Engineer: The target is an LLM class flavin-dependent oxidoreductase from an unclassified Dietzia: TEAPTARIDKPQVMAGINVIVADTDEEAQREFTTLQQMFLDLRAGRRRKIQPPVDPAQFAGSSPGMLEISAVGSPETVKAQLDEFVERTGADELITVTYAFDPAVRNRSIELLAELWF

The starting binder is a nanobody, numbered sequentially along its chain: QVQLVESGGGLVQPGGSLRLSCAASGSDFRIYRMGWYRQAPGKQRELVAHINSYGRTYYADSVKGRFTISRDNAKNTVYLQMNSLKPEDTAVYYCNEEKWGPSPATGGFRLQPLSWGQGTQVTVSS

Here is the predicted structure of the unmutated complex.
Amino acid sequence: TEAPTARIDKPQVMAGINVIVADTDEEAQREFTTLQQMFLDLRAGRRRKIQPPVDPAQFAGSSPGMLEISAVGSPETVKAQLDEFVERTGADELITVTYAFDPAVRNRSIELLAELWF
Amino acid sequence: QVQLVESGGGLVQPGGSLRLSCAASGSDFRIYRMGWYRQAPGKQRELVAHINSYGRTYYADSVKGRFTISRDNAKNTVYLQMNSLKPEDTAVYYCNEEKWGPSPATGGFRLQPLSWGQGTQVTVSS
Repeated sequence: TEAPTARIDKPQVMAGINVIVADTDEEAQREFTTLQQMFLDLRAGRRRKIQPPVDPAQFAGSSPGMLEISAVGSPETVKAQLDEFVERTGADELITVTYAFDPAVRNRSIELLAELWF
Repeated sequence: QVQLVESGGGLVQPGGSLRLSCAASGSDFRIYRMGWYRQAPGKQRELVAHINSYGRTYYADSVKGRFTISRDNAKNTVYLQMNSLKPEDTAVYYCNEEKWGPSPATGGFRLQPLSWGQGTQVTVSS
């Protein structure tokens, strides 16, 4: 077919979401604690460098607040969360943010995310 | 590779109806947003309607209330029911599918074209 290769119309709905994808749900939840710590620091007026991951149990029962828009887990878990998010919002463009202490973790998360929808 | 084949076009009088079908061959129909576009002679191709993998729809203002997009994932087919047709609806209608891919502008992801059908002619004339 001789159709255009680029999108013809502008996005109708853009939505933002924090994303951490790891090999397992447990690993992803641990890496997500870096963002959870940053959120607590902001609420407390505390300014710190980016913090390494901590035990997720520290955040058990935490209010999601600003973090309610996050997809965290294994590729399978994140795909389900993103599918639900897209269904709920109708998004046709996502702005994803990956906030991780270790750049290797950040890069792996981005790599896994790209693979799960393609 | 995914191949899209449109059918159901034809000649119809103003006020009439047509139902377009687009059959997709390939493995992943259920995950794609499907769309109908149209192109009249000498004009640019324009969006008519799209339906995402969860059934959420969008319609161009010019067709709202007259056209209905639907999908049947079991048959890998998307439909466009066109009622109350007007001469202005005369065009070649193209089916497409879109898949999530990288968005360089935002650093995130956006739905972008994966493939197009060859089109089916709709002519609305007295």

Where does it sit?

Analyst: Its CDR3 pairs backbones with target Asp92 and Leu94, while binder Trp100 and Phe109 cover a hydrophobic patch that includes target Val86, Leu113, Trp117 and Phe118. CDR2 meets the target helix carrying Asp83 and Glu87. All structures and binding effects here are computed, and none has been tested experimentally.

Engineer: Can I order N52H with L114V without worrying about losing binding?

Analyst: Yes, binding should improve, and this design becomes the incumbent. In CDR2, Asn52 grazes target Val86, whereas His52 has no stable contact, nor does either residue at CDR3 position 114. The binder shifts, bringing its Tyr54 from target Asp83 onto Val86. Neither mutation can be credited alone.

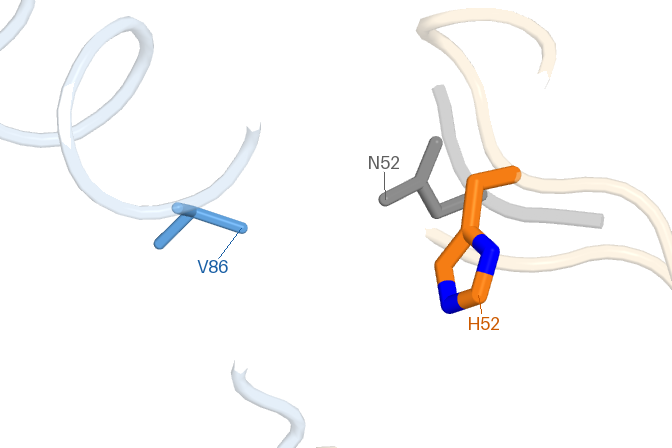
N52H beside target Val86, with the old side chain gray, the new one orange and the target blue. In every panel, a dashed line is a polar contact in that particular model; the discussion ignores those that don't recur across predictions.

Engineer: Is L111R an upgrade over the incumbent?

Analyst: No, it's a large predicted downgrade. Leu111 in CDR3 lies against target Asp92, their backbones hydrogen-bonded. With arginine, no reliable binding arrangement emerges, so a charge that complements the aspartate is apparently not enough.

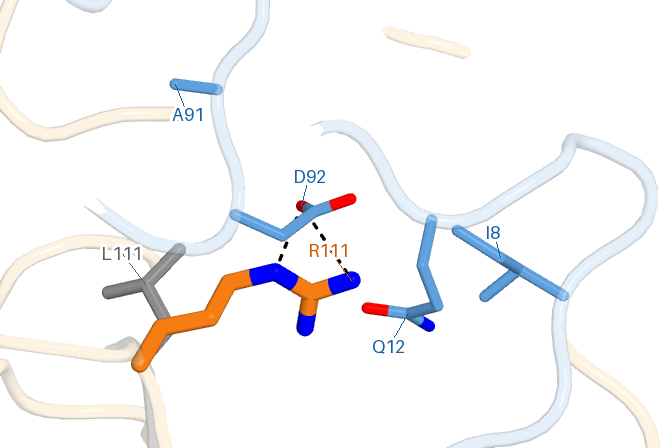
L111R with target Ile8, Gln12, Ala91 and Asp92.

Engineer: Is R33H an improvement or a regression?

Analyst: A predicted regression. Arg33 in CDR1 forms a salt bridge with target Asp92, while the shorter, mostly neutral histidine holds no contact. Binder His50 gains a hydrogen bond to that aspartate, probably a poor substitute for the charge pair.

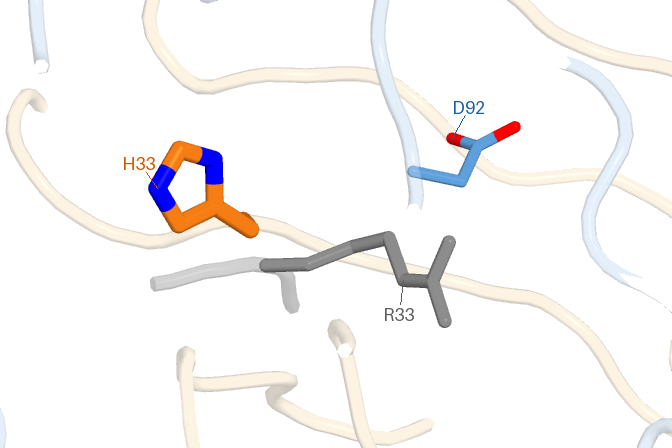
R33H with target Asp92.

Engineer: Does L111Y make a stronger or weaker binder?

Analyst: Weaker, as modelled. Tyrosine keeps both the backbone bond and the packing with target Asp92, but the binder moves, and its Trp100 loses that aspartate while its Ser103 loses a hydrogen bond to target Glu93. The bulkier ring may force the rearrangement.

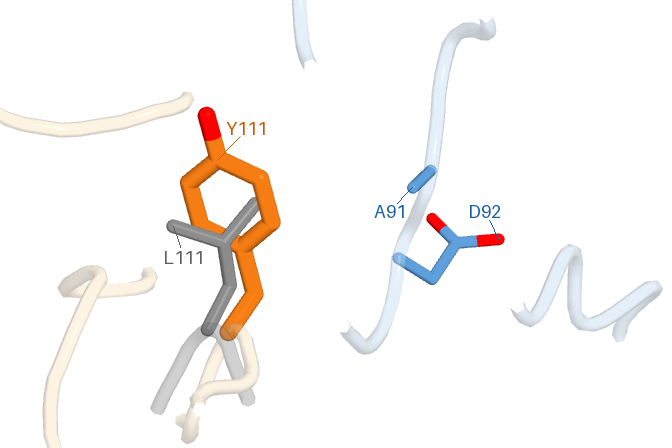
L111Y with target Ala91 and Asp92.

Engineer: What's the likely effect of P102D with L111N?

Analyst: Likely a large loss in binding. In the incumbent's CDR3, Pro102 rests on target Phe118 and Leu111 on target Asp92, but the double mutant cannot be placed with confidence. Making both side chains polar may cost nonpolar packing, though their effects can't be separated.

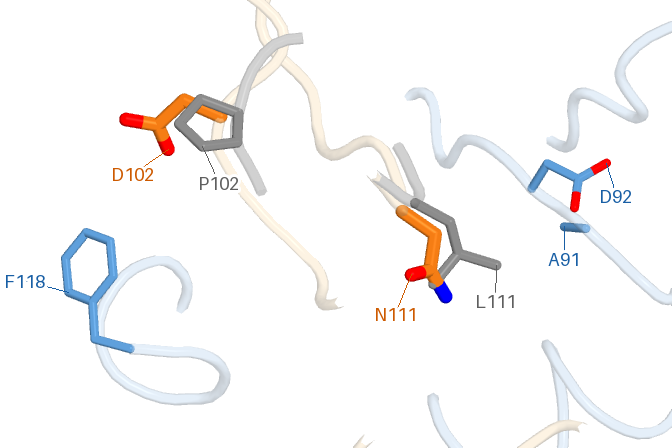
P102D and L111N with target Ala91, Asp92 and Phe118.

Engineer: Can I order L111H and expect to keep binding?

Analyst: No, binding likely drops. Histidine only brushes target Asp92 and lacks leucine's backbone bond. Taken with arginine and tyrosine, this suggests the position suits leucine's shape and aliphatic character.

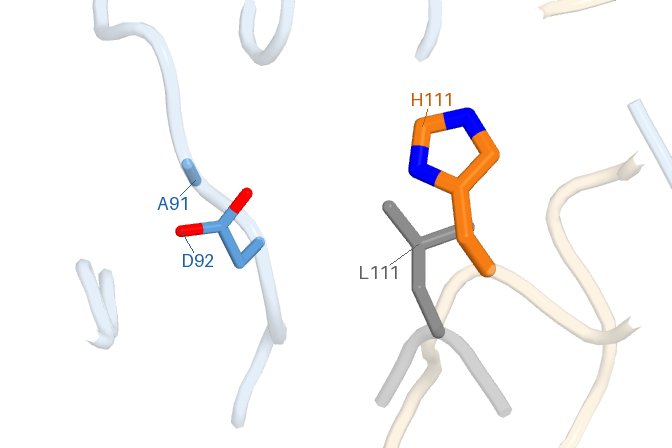
L111H with target Ala91 and Asp92.

Engineer: Is F109L an upgrade?

Analyst: Yes, a predicted upgrade, and it is carried forward. Phe109 in CDR3 contacts target Thr96, Leu113, Trp117 and Phe118. Leucine keeps the backbone bond to target Leu94 and nestles against Leu94 and Leu113. The smaller side chain may let its neighbors settle differently: binder Lys99 now meets target Phe118, and binder Trp100 bonds to that residue's backbone. Binder Arg30 also gains a salt bridge to target Asp83.

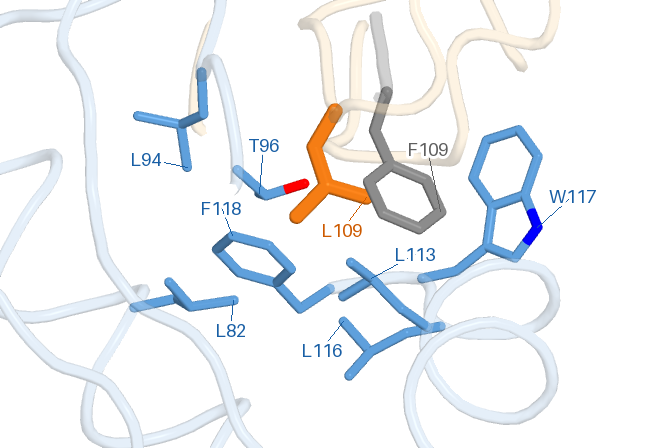
F109L with target Leu94, Thr96, Leu113, Trp117 and Phe118.

Engineer: Is W100L with Q112W an improvement or a regression?

Analyst: A large regression in predicted binding. Trp100 in CDR3 spans target Val86, Ala91 through Leu94, and Phe118. Leucine still finds hydrophobic partners but gives up target Ala91 through Glu93 and the Phe118 backbone bond. Binder Gln112 touches target Trp117, whereas Trp112 has no lasting partner. Losing the broad ring at position 100 plausibly hurts, but either mutation could be responsible.

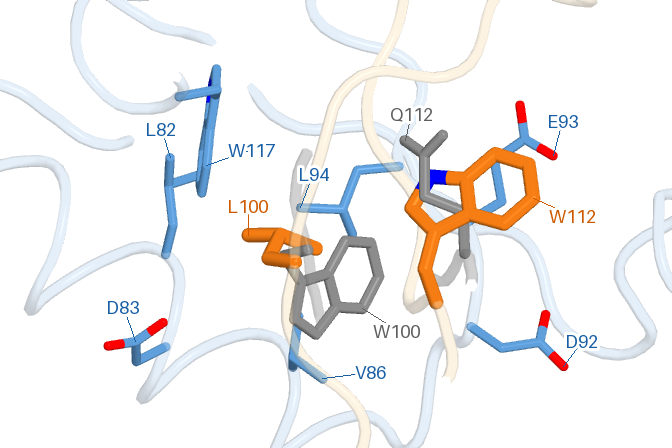
W100L and Q112W with target Leu82, Val86, Asp92, Leu94 and Trp117.

Engineer: Is the design with F29L and Y54L stronger or weaker?

Analyst: It is predicted to be stronger and becomes the incumbent. CDR1 position 29 has no stable target contact before or after. In CDR2, Tyr54 presses on target Glu87 and Gly90, which leucine only skims. Nearby, binder His52 gains target Gly90, and binder Arg56 and Thr57 reach target Gln12. Less bulk may help CDR2 seat itself, though neither mutation is tried alone.

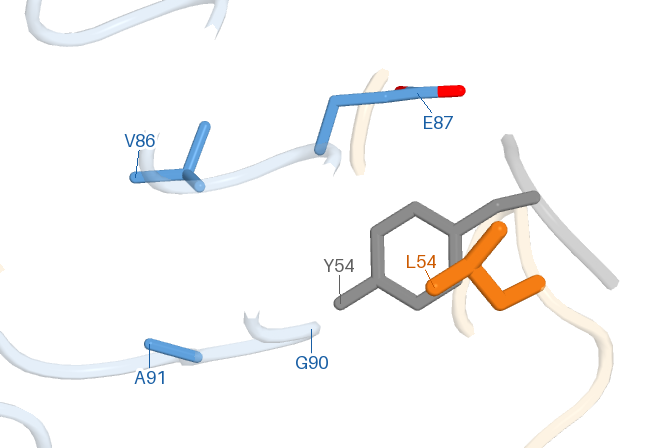
Y54L with target Val86, Glu87, Gly90 and Ala91.

Engineer: What should I expect from Y58K?

Analyst: Likely a large loss in binding. Tyr58 in CDR2 lies against target Gln12, and lysine hydrogen-bonds to it instead. The binder shifts, and its Arg30 and Tyr32 lose their bonds to target Asp83. The flat ring may steady an orientation that a flexible chain cannot.

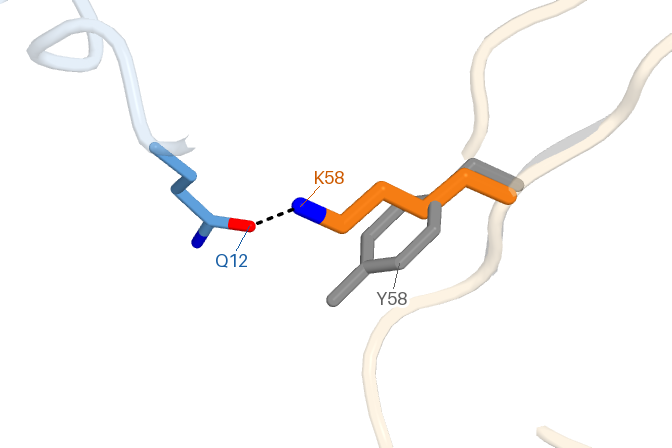
Y58K with target Gln12, the old binder laid onto the new pose.

Engineer: Can I order G101S without risking binding?

Analyst: No, binding likely drops sharply. Gly101 in CDR3 lightly touches target Leu116 and Trp117, while serine grazes Phe118 instead. The binder moves, breaking the same CDR1 bonds to target Asp83. The loop may need glycine's small size or backbone freedom.

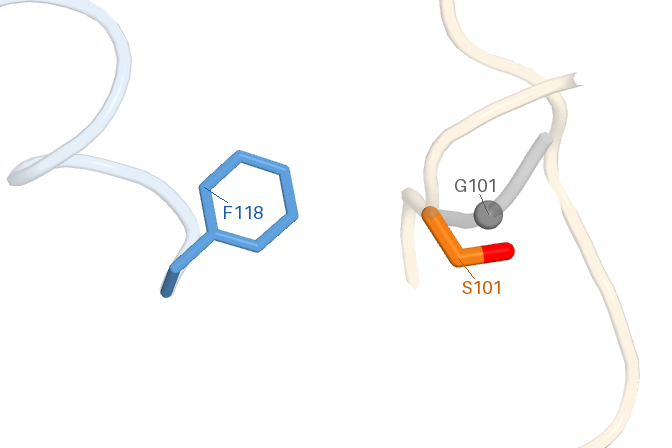
G101S with target Phe118, the old binder laid onto the new pose.

Engineer: Would Y58S be an upgrade?

Analyst: No, a large computed downgrade. Serine loses tyrosine's contact with target Gln12, and the CDR1 bonds to target Asp83 go again. Lysine and serine both fare badly, which suggests that ring packing matters more here than a polar group.

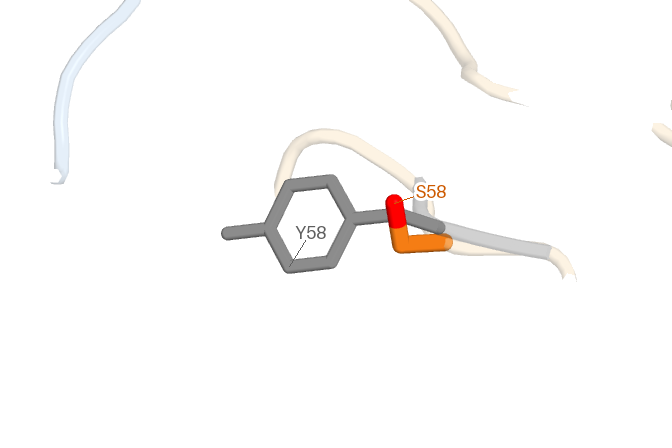
Y58S, the old binder laid onto the new pose, with no target residue close enough to draw.

Engineer: Is D28T with H52N an improvement or a regression?

Analyst: A large modelled regression. Neither residue at CDR1 position 28 engages the target. Restoring Asn52 removes histidine's contact with target Gly90, and binder Arg56 loses its links to target Gln12, Gly90 and Asp92. His52 may support CDR2, but D28T could contribute too.

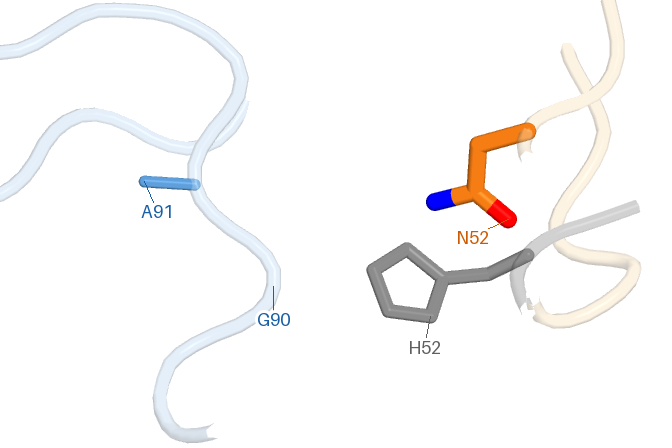
H52N with target Gly90 and Ala91.

Engineer: Is P102L stronger or weaker than the incumbent?

Analyst: Much weaker, by prediction. Pro102 sits against target Ala114 and Trp117 in the incumbent. Leucine moves to target Phe118, which binder Tyr32 loses as CDR1 rearranges. Both side chains are nonpolar, so proline's rigidity is probably what counts.

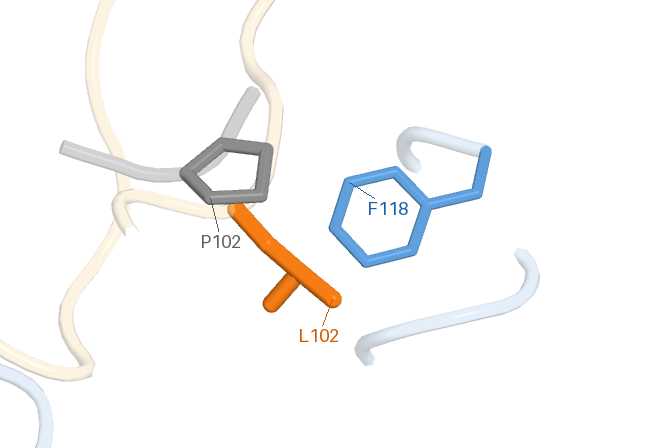
P102L with target Phe118, the old binder laid onto the new pose.

Engineer: What's the likely effect of T106H?

Analyst: Likely a steep fall in binding. Thr106 in CDR3 makes slight contact with target Glu93, while histidine leans on target Ile95. The contacts don't explain the loss.

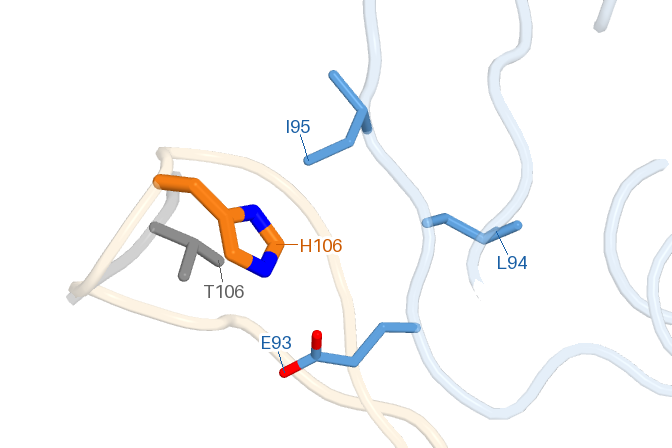
T106H with target Glu93, Leu94 and Ile95.

Engineer: Can I order G108V with L111V without losing binding?

Analyst: No, expect a large drop. Gly108 in CDR3 skims target Leu94 and Thr96, and binder Leu111 pairs with target Asp92. With both valines, there is no dependable placement. Branching near the backbone might crowd this stretch, though the cost can't be assigned to either mutation.

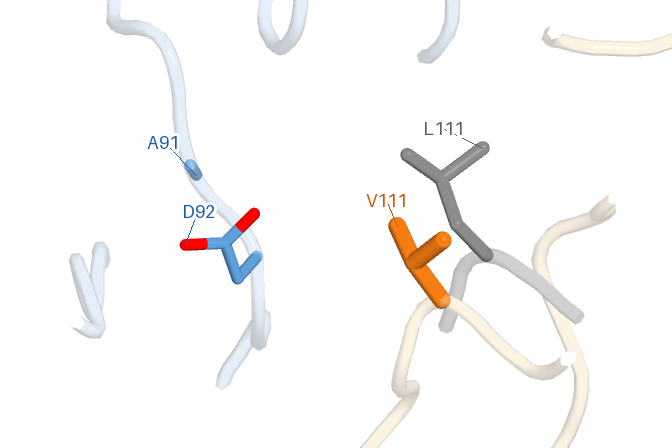
L111V with target Ala91 and Asp92.

Engineer: Is K99S an upgrade over the incumbent?

Analyst: No, it's predicted to be a large downgrade. Lys99 in CDR3 rests against target Phe118, while serine makes no lasting contact. Binder Tyr32 also leaves that ring, and binder Arg30 loses its salt bridge to target Asp83. Lysine's long hydrocarbon stem probably supplies packing beyond serine's reach.

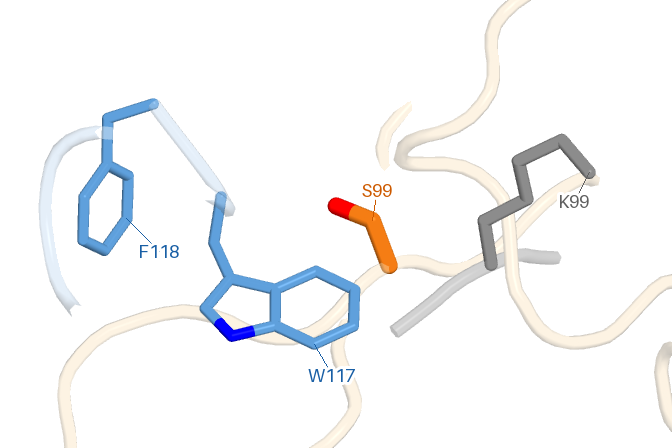
K99S with target Trp117 and Phe118.

Engineer: Which design comes out best overall?

Analyst: The one carrying F29L, N52H, Y54L, F109L and L114V. It is predicted to bind far better than the start, with a confidently modelled interface: QVQLVESGGGLVQPGGSLRLSCAASGSDLRIYRMGWYRQAPGKQRELVAHIHSLGRTYYADSVKGRFTISRDNAKNTVYLQMNSLKPEDTAVYYCNEEKWGPSPATGGLRLQPVSWGQGTQVTVSS

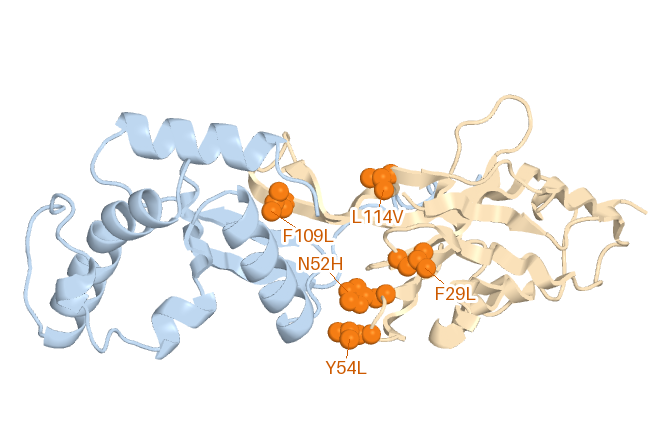
The whole final complex, target pale blue and binder pale orange, with side chains that differ from the start as orange spheres.

Engineer: What does this target want from a binder?

Analyst: The predictions favor a CDR3 with leucines at 109 and 111, pairing backbones with target Leu94 and Asp92, and a broad Trp100 across the hydrophobic patch. They also favor keeping the binder's long Lys99, small Gly101, rigid Pro102 and Thr106. Around that core, binder Arg30 complements target Asp83 and Glu87, binder Arg33 and Arg56 pair with target Asp92, and binder Tyr58 sets a ring against target Gln12. Binder His52 and Leu54 are supported only by paired mutations.

The predictions argue against charged or aromatic replacements at binder position 111, shortening the side chains at 33 or 99, and removing the ring at 58. Extra bulk is no guarantee either, since at position 109 they prefer leucine to phenylalanine.